# Fitting an antibody Fv to EhpN

The surface that this antibody Fv covers on EhpN, a protein from Enterobacterales, joins loops rich in acidic residues to helices bearing polar and hydrophobic side chains.

Target sequence: MECKQKGHQVIVEEIKYMLKEMDVRMDDNFTDLGGNSIMAMIITDNLQKKYSINIELAQLLGSKIGEIELKPLGK

Starting Fv: VH: EVQLQESGPSLVKPSQTLSLTCSVTGDSISSKKVSWIRKFPGNKLEYMGYINRRGRTQYHPSLKSRISITRDTSKNQHYLQLSSVTTEDTATYYCANLSDGYWGEGTLVTVSA VL: DIVLTQSPATLSVTPGDSVSLSCRASQSVFIDLHWYQQKSHESPRLLIKYGKTLVSGIPSRFSGSGSGTDFTLSINSVETEDFGMYFCQQSQNQPLTFGGGTKLEIK

Folding the sequences together gives this model.
């Protein structure tokens, strides 16, 4: 629970930075906020390199932020 | 499930302002981006613009001087205004949430003298 | 503006045939390409998003492939309810644009 909550908050912060948007919530869709698939690739890469978190690109593009499945590296 | 429905006059005279309402049910206006799309005679689709949950808008550059997209969060309604219409604005107008693929039924607006 | 060119403009088939519809973009849209069906007097219905992701509730006879500039919508064993217009739409760059459509009609 703690790891999942921290991981989703990290995704929120990456989205805020990418979109220059201060109001990003767990029930938002990244693409409704103005994201596209290239931005999603960059965010996914940053999550892996900076935080050792894997997420599916399709989930970032299509799921609510809080519902994205978080996987450690190597899974 | 989200449902969207367009309403407004079906006939508008040239030089007037076209005004349409999109009513949203089954979701909060504050949680979804709403886009306006129109289909011309001949089946050409044109994206007109959007308003997001923060009230930020983006408009097609060719329409930017004539278009206004607004909302009333307390009514779950979105509004399209297109000023200075001509017969070339005759189309079926849709409101939609494109991310989830929900479209309204569409409303035909004819611009005729 | 990114131009999406759909071909063929019309495709006449018999129910049970398998078909492929083409959408070509004037510049790369990566995977930001979506497919819609629109039947006469109905709203567009989203079939495929992001090139290949089948939307929930859409029959599995529909599939999408491609990336970049060349995209294909495939229908395996066309059914009578599949006849109508098909549009591609890109969301890579503003303004969002649609293709001119392919009409799928009974032979």
């Amino acid at each position: 629970m703690e790891c999942k909550q921290k991981g989703h908050q990290v995704i929120v912060e990456e989205i805020k930075y990418m979109l220059k948007e201060m109001d990003v919530r767990m029930d938002d869709n990244f693409t409704d906020l103005g994201g596209n698939s290239i931005m999603a690739m960059i965010i996914t890469d940053n999550l892996q390199k900076k935080y050792s978190i894997n997420i599916e690109l399709a989930q970032l593009l299509g799921s609510k932020i809080g519902e994205i499945e978080l996987k450690p590296l190597g899974k | 499930e989200v449902q969207l429905q367009e309403s407004g006059p079906s006939l508008v005279k040239p030089s007037q302002t076209l005004s349409l309402t999109c009513s949203v049910t089954g979701d909060s206006i504050s949680s979804k981006k709403v886009s306006w799309i129109r289909k011309f005679p001949g089946n050409k689709l044109e994206y007109m613009g959007y308003i997001n949950r923060r009230g930020r808008t983006q408009y097609h550059p060719s329409l930017k001087s004539r278009i206004s997209i607004t909302r009333d969060t307390s009514k779950n309604q979105h509004y399209l205004q297109l000023s200075s219409v001509t017969t070339e604005d005759t189309a079926t107008y849709y409101c939609a949430n494109l991310s989830d693929g929900y479209w309204g039924e569409g409303t035909l607006v004819t611009v005729s003298a | 503006d990114i131009v999406l060119t759909q071909s063929p403009a019309t495709l006449s088939v018999t129910p049970g045939d398998s078909v492929s519809l083409s959408c070509r973009a004037s510049q790369s849209v990566f995977i930001d390409l979506h497919w819609y069906q629109q039947k006469s007097h109905e709203s567009p219905r989203l079939l495929i998003k992001y090139g290949k992701t089948l939307v929930s509730g859409i029959p599995s006879r529909f599939s999408g492939s491609g990336s970049g500039t060349d995209f294909t919508l495939s229908i395996n064993s066309v059914e009578t309810e599949d006849f109508g217009m098909y549009f591609c739409q890109q969301s890579q760059n503003q303004p969002l644009t649609f293709g001119g459509g392919t009409k799928l009609e009974i032979k």

All structures here are computed, and every binding outcome is a prediction rather than a measurement. Numbering runs sequentially along each chain. Each round applies swaps to the template, the best design so far; because they arrive together, their individual effects can only be inferred.

## Round 1

Which is predicted to bind more tightly, the starting template or the variant with heavy-chain Lys33→Arg + light-chain Val29→Ile?

Result: The variant, which becomes the template. Heavy-chain Lys33 hydrogen-bonds to the backbone of target Thr31. Arginine instead bonds to target Asp32 through both side chain and backbone, plausibly anchoring its loop better. Light-chain Ile29 only grazes target Ser37, while heavy-chain Arg54 gains a salt bridge to target Asp28.

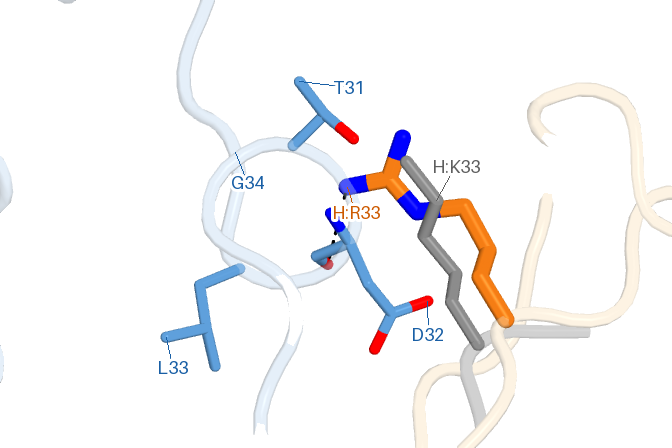
Heavy-chain Lys33→Arg, with the old side chain gray, the new one orange and target Thr31 to Gly34 blue. Each close-up shows one of several predicted models, with close polar atoms joined by dashes; the discussion ignores those that don't recur across predictions.

## Round 2

Is the predicted effect of light-chain Asp32→Thr + Asn93→Leu on affinity enhancing, neutral or detrimental?

Result: Detrimental. Light-chain Asp32 hydrogen-bonds to the side chain and backbone of target Ser37. Threonine, lacking the carboxylate, loses these bonds, which probably matters more than light-chain residue 93 losing its faint contact with target Asn36. The pose also shifts.

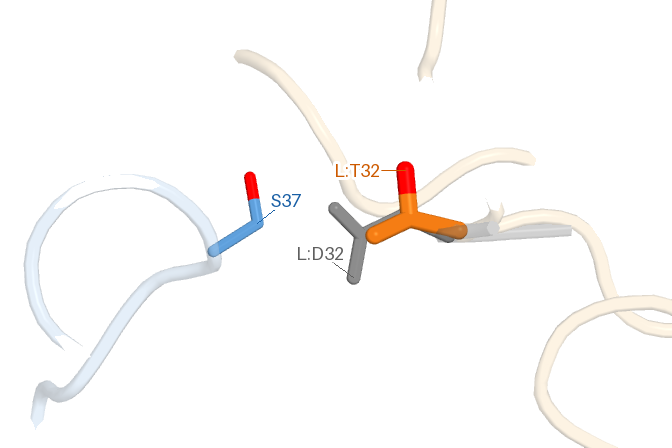
Light-chain Asp32→Thr beside target Ser37, with the old binder laid onto the new pose.

## Round 3

Is modelled binding better after heavy-chain Arg54→His + light-chain Ile29→Lys, or not?

Result: No, it is far worse. The variant has no reliable placement, so its contacts are unknown. Histidine, mostly uncharged, would poorly replace arginine's salt bridges to target Asp23 and Asp28, and lysine may unsettle the light-chain loop.

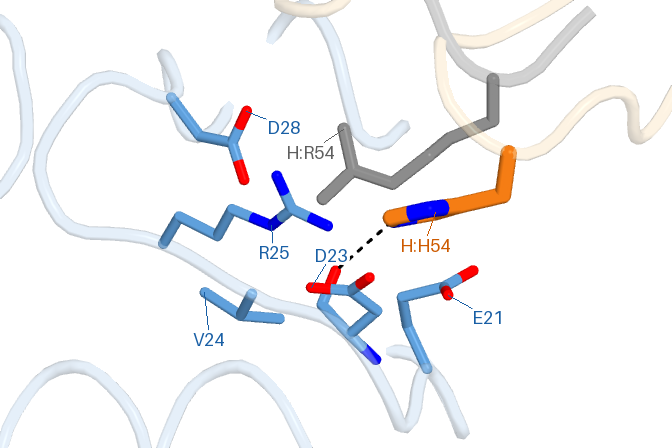
Heavy-chain Arg54→His with target Glu21, Asp23, Arg25 and Asp28.

## Round 4

Is predicted binding diminished in the heavy-chain Lys32→Arg + Arg53→Lys variant?

Result: No, it is enhanced, and both swaps enter the template. Heavy-chain Arg32 settles against target Asn29 and Asp32, which lysine only skims, and forms a salt bridge with the latter. Heavy-chain Lys53 keeps the bridges to target Asp27 and Asp28 and adds a hydrogen bond to the Asp27 backbone. With charge unchanged, the gain seems to come from fit.

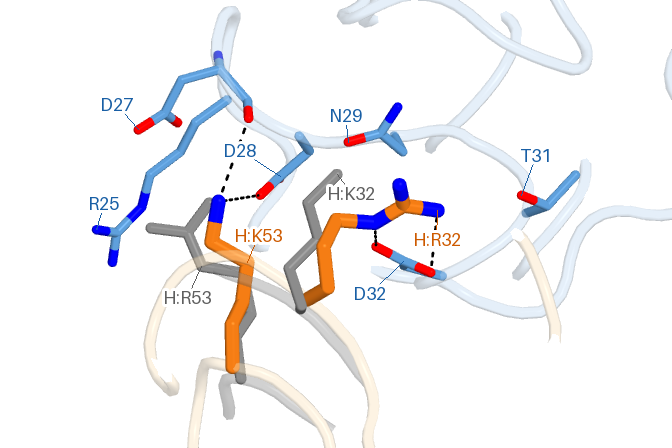
Heavy-chain Lys32→Arg + Arg53→Lys with target Asp27, Asp28, Asn29 and Asp32.

## Round 5

What is the expected binding outcome of light-chain Ile29→Pro + Tyr50→Arg?

Result: Probably much weaker binding. The swapped residues keep their contacts, 29 faintly with target Ser37 and 50 with target Leu61. However, hydrogen bonds vanish between light-chain Ile31 and target Ser37, and between heavy-chain Arg33 and target Asp32. Proline may distort its loop, and arginine's charge may sit poorly beside leucine.

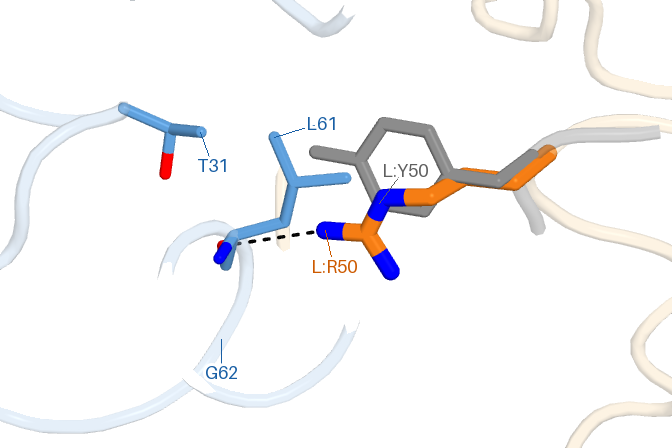
Light-chain Tyr50→Arg with target Thr31, Leu61 and Gly62.

## Round 6

Compare heavy-chain Arg33→Lys + light-chain Tyr50→Val with the template: which is computed to bind more tightly?

Result: The template, by a wide margin. Valine still meets target Leu61, and lysine still lies against target Asp32, but without arginine's hydrogen bond to that backbone. Heavy-chain Lys53 also loses its bond to the target Asp27 backbone. New bonds from heavy-chain Ser99 to target Thr31 and Asp32 apparently cannot compensate.

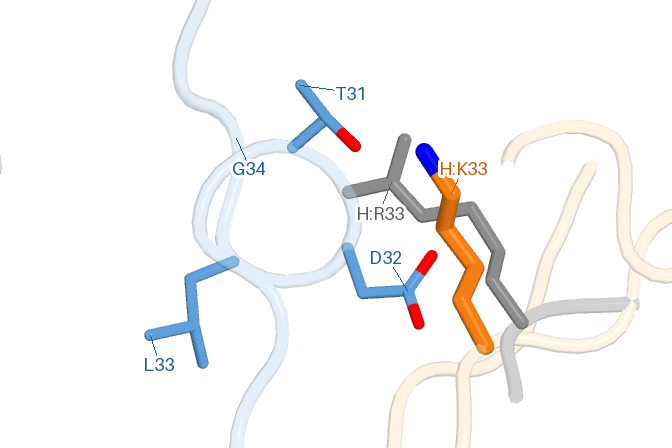
Heavy-chain Arg33→Lys beside target Thr31 to Gly34.

## Round 7

Do light-chain Ile31→Leu + Gln92→Thr have an enhancing, neutral or detrimental effect on predicted affinity?

Result: Roughly neutral, so the template stays. Light-chain residues 31 and 92 lose their packing against target Ser37 and Ile38, respectively. Their backbones still hydrogen-bond to target Ser37 and Asn36, which may explain why the side-chain changes are tolerated.

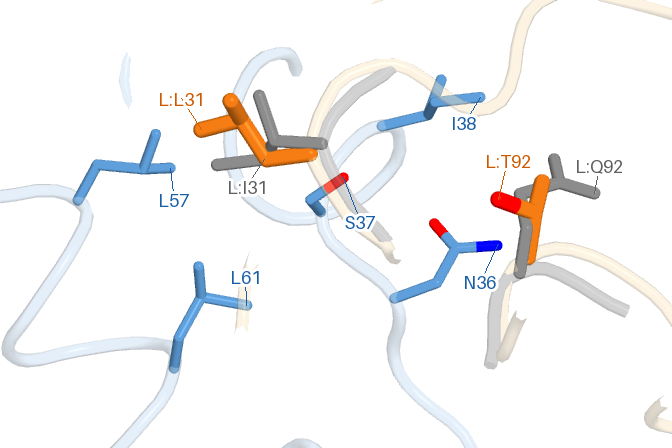
Light-chain Ile31→Leu + Gln92→Thr with target Asn36, Ser37, Ile38, Leu57 and Leu61.

## Round 8

Is binding predicted to be better after heavy-chain Arg33→Gln + light-chain Ser91→Asp?

Result: No, much worse. No trustworthy pose emerges, leaving only the old contacts as clues. Glutamine removes a positive charge beside target Asp32, while aspartate brings a negative one toward an acidic target, where serine merely brushes target Asn36.

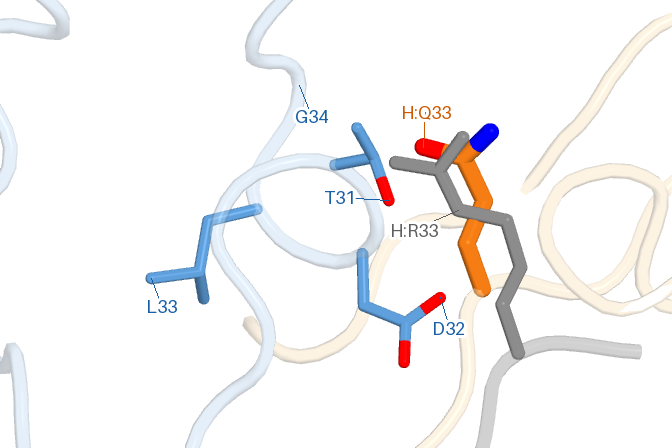
Heavy-chain Arg33→Gln with target Thr31 to Gly34.

## Round 9

Is modelled binding diminished by heavy-chain Ser31→Arg + Arg56→Ile + light-chain Tyr50→Ser?

Result: No, it improves, and this variant becomes the template. Heavy-chain Ser31 hardly reaches the target, whereas arginine forms salt bridges with target Asp23 and Asp28, despite lying against the like-charged target Arg25. This seems to outweigh the lost bridge from heavy-chain Arg56 to target Glu21 and the fading contact of light-chain residue 50 with target Leu61.

The pose shifts too. Heavy-chain Arg32 gives up its bridge to target Asp32 and bonds to the target Asp27 backbone, while heavy-chain Lys53 moves from there to target Asp23.

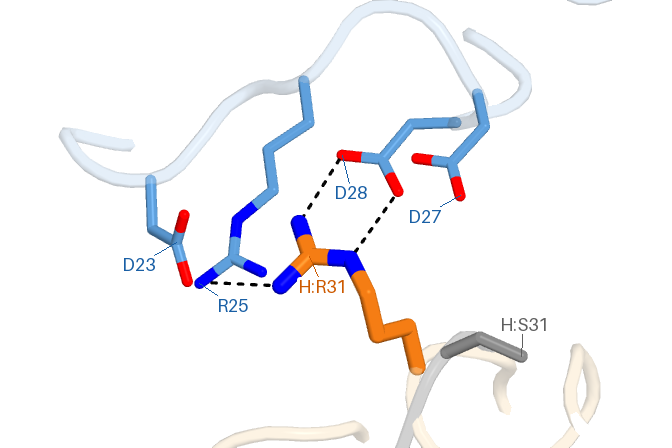
Heavy-chain Ser31→Arg with target Asp23, Arg25, Asp27 and Asp28, the old binder laid onto the new pose.

## Round 10

What binding outcome should be expected from heavy-chain Leu98→Gly + Ser99→Gln?

Result: Probably a large loss. Glutamine reaches target Asn29, Thr31 and Leu61, but target Asp32 loses serine's packing and its hydrogen bonds with heavy-chain Arg33 and Asn97. The new contacts appear a poor trade. Leucine has no lasting target contact, though replacing it with glycine may loosen the loop.

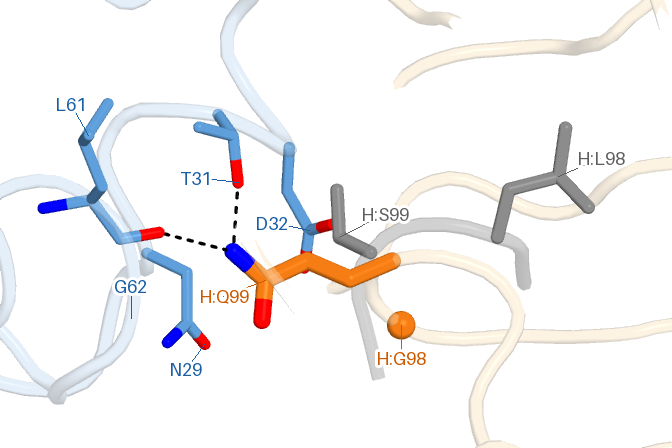
Heavy-chain Leu98→Gly + Ser99→Gln with target Asn29, Thr31, Asp32 and Leu61.

## Round 11

Which has the higher predicted affinity, the template or heavy-chain Arg31→Thr + Arg33→Gly + Lys53→Ser?

Result: The template, by far. Threonine rests on target Asp27 and serine skims target Asp32 and Leu33, but the salt bridges from both positions are gone. Glycine keeps only its own backbone's bond to target Asp32. Stripping so much positive charge from an acidic interface is the likely cause, even though heavy-chain Arg54 switches from target Glu21 to Asp23.

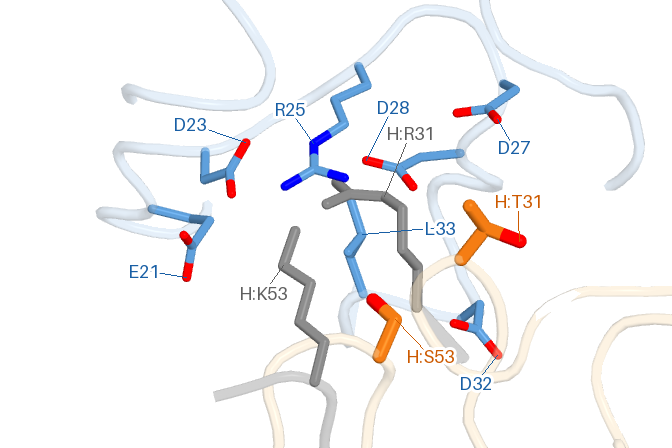
Heavy-chain Arg31→Thr + Lys53→Ser with target Asp23, Asp27, Asp28, Asp32 and Leu33.

## Round 12

How would you classify heavy-chain Arg32→Phe + Lys53→Asn for computed affinity: enhancing, neutral or detrimental?

Result: Strongly detrimental. Phenylalanine cannot supply arginine's hydrogen bonds to target Asp27 and Asn29. Asparagine lets go of target Asp23 and offers target Asp28 a hydrogen bond in place of a salt bridge. Neutral side chains again seem ill suited to this patch.

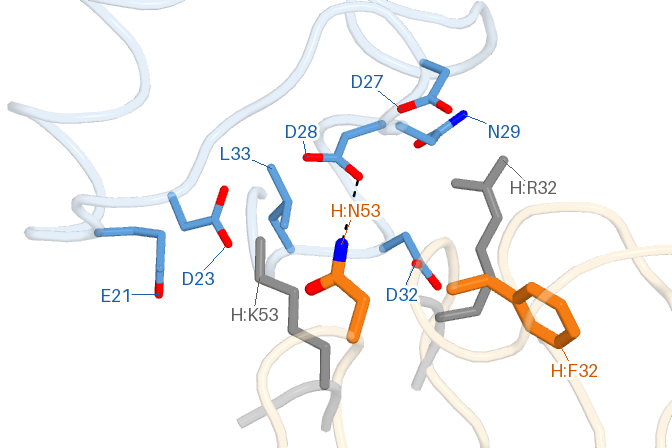
Heavy-chain Arg32→Phe + Lys53→Asn with target Asp23, Asp27, Asp28, Asn29 and Asp32.

## Round 13

Is predicted binding better after heavy-chain Arg54→Lys + Ser99→Gln + light-chain Ser50→Tyr, or not?

Result: It is far worse. Lysine preserves the bridge to target Glu21, and tyrosine regains contact with target Leu61. Glutamine, however, only grazes target Asp32, where serine fits closely. Light-chain Phe30 and Ile31 also lose contact with target Ile38 and Ser37, suggesting that added bulk disturbs how the Fv sits.

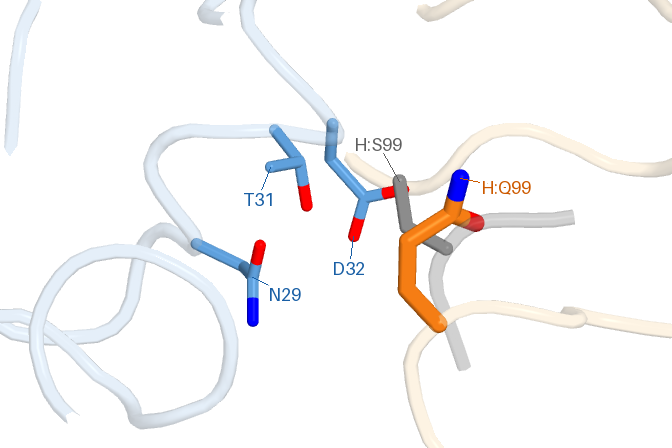
Heavy-chain Ser99→Gln with target Asn29, Thr31 and Asp32.

## Round 14

Is computed binding diminished in the heavy-chain Val34→Trp + light-chain Gln92→Leu variant?

Result: No, it is about the same, and the template is kept. Heavy-chain residue 34 makes no persistent target contact in either form. Leucine exchanges glutamine's hydrogen bonds to target Asn36 for packing against target Asn36 and Ile38. Heavy-chain Arg32 also loses its bonds to target Asp27 and Asn29; the contacts do not fully explain why this costs so little.

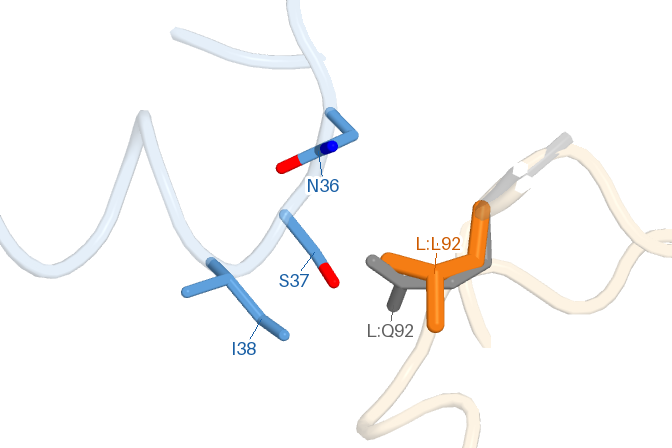
Light-chain Gln92→Leu with target Asn36, Ser37 and Ile38.

## Round 15

What is the expected effect on binding of heavy-chain Arg31→Trp + Asn97→His?

Result: Probably greatly diminished binding. Neither ring finds a stable partner, so arginine's bridges to target Asp23 and Asp28 and asparagine's hydrogen bond to target Asp32 go unreplaced. Heavy-chain Arg32 and Ser99 lose contacts as well, hinting that the disruption spreads along both loops.

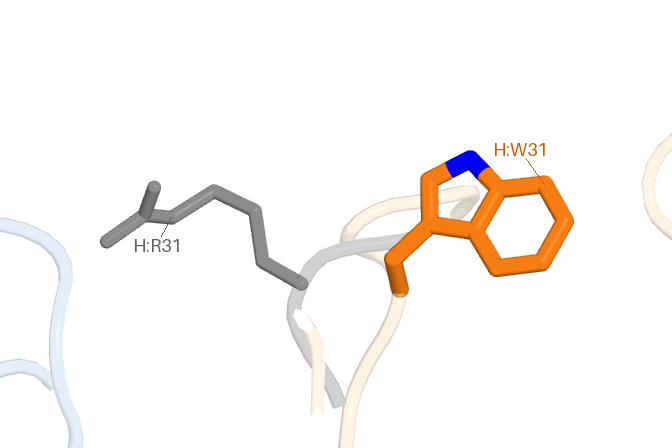
Heavy-chain Arg31→Trp, with the old binder laid onto the new pose and no target residue near enough to draw.

## Round 16

Set heavy-chain Arg33→Lys + Ser99→Tyr against the template: which is predicted to bind more tightly?

Result: The template, by a large margin. As in round 6, lysine fails to bond to the backbone of target Asp32. Tyrosine lies against target Thr31 and Asp32, but light-chain Ile31 and Gln92 lose their backbone bonds to target Ser37 and Asn36, perhaps because the large ring props the interface apart.

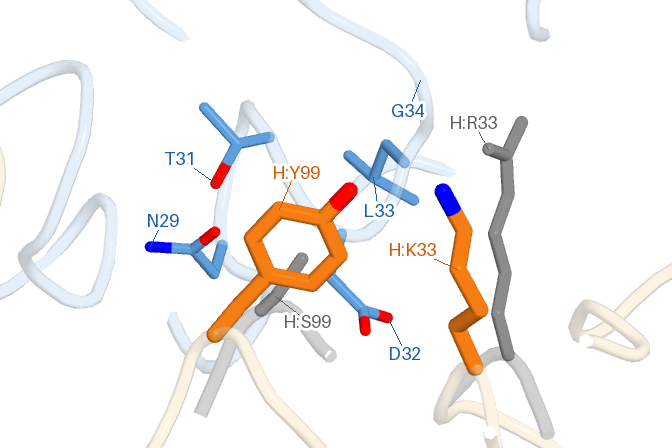
Heavy-chain Arg33→Lys + Ser99→Tyr with target Asn29 and Thr31 to Gly34.

## What EhpN wants from a binder

The best design is the round 9 template, carrying heavy-chain Ser31→Arg + Lys32→Arg + Lys33→Arg + Arg53→Lys + Arg56→Ile and light-chain Val29→Ile + Tyr50→Ser. It is predicted to bind far better than the start, with moderate confidence in the modelled interface.

Final Fv: VH: EVQLQESGPSLVKPSQTLSLTCSVTGDSISRRRVSWIRKFPGNKLEYMGYINKRGITQYHPSLKSRISITRDTSKNQHYLQLSSVTTEDTATYYCANLSDGYWGEGTLVTVSA VL: DIVLTQSPATLSVTPGDSVSLSCRASQSIFIDLHWYQQKSHESPRLLIKSGKTLVSGIPSRFSGSGSGTDFTLSINSVETEDFGMYFCQQSQNQPLTFGGGTKLEIK

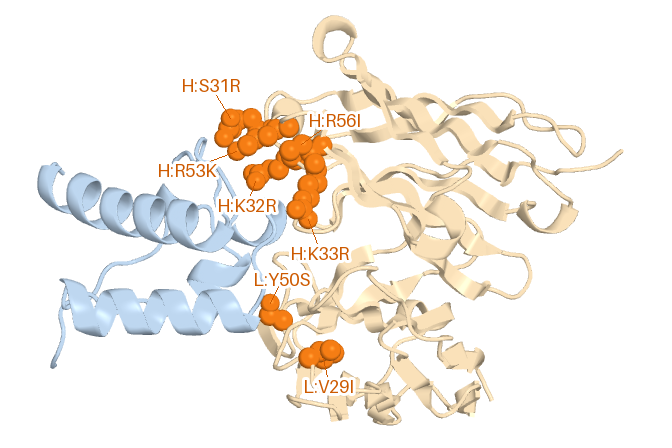
The final complex, target pale blue and binder pale orange, with side chains that differ from the start as orange spheres.

The predictions favor positive heavy-chain side chains facing the target's acidic stretch: Arg31 and Lys53 at target Asp23 and Asp28, Arg32 at target Asp27 and Asn29, and Arg54 at target Glu21. Around target Asp32, they favor heavy-chain Arg33 over lysine, supported by the small, polar heavy-chain Asn97 and Ser99.

On the light chain, they favor Asp32 for hydrogen bonding to target Ser37, beside hydrophobic light-chain Phe30 and Ile31, which together cover target Ile38, Met41, Leu57 and Leu61. Light-chain position 92 appears tolerant, while position 50 shows no clear preference.

The predictions argue against neutralizing the basic heavy-chain residues at 31 to 33, 53 and 54, enlarging heavy-chain Ser99, or placing lysine or proline at light-chain position 29. Each of these preferences is inferred from swaps made in combination.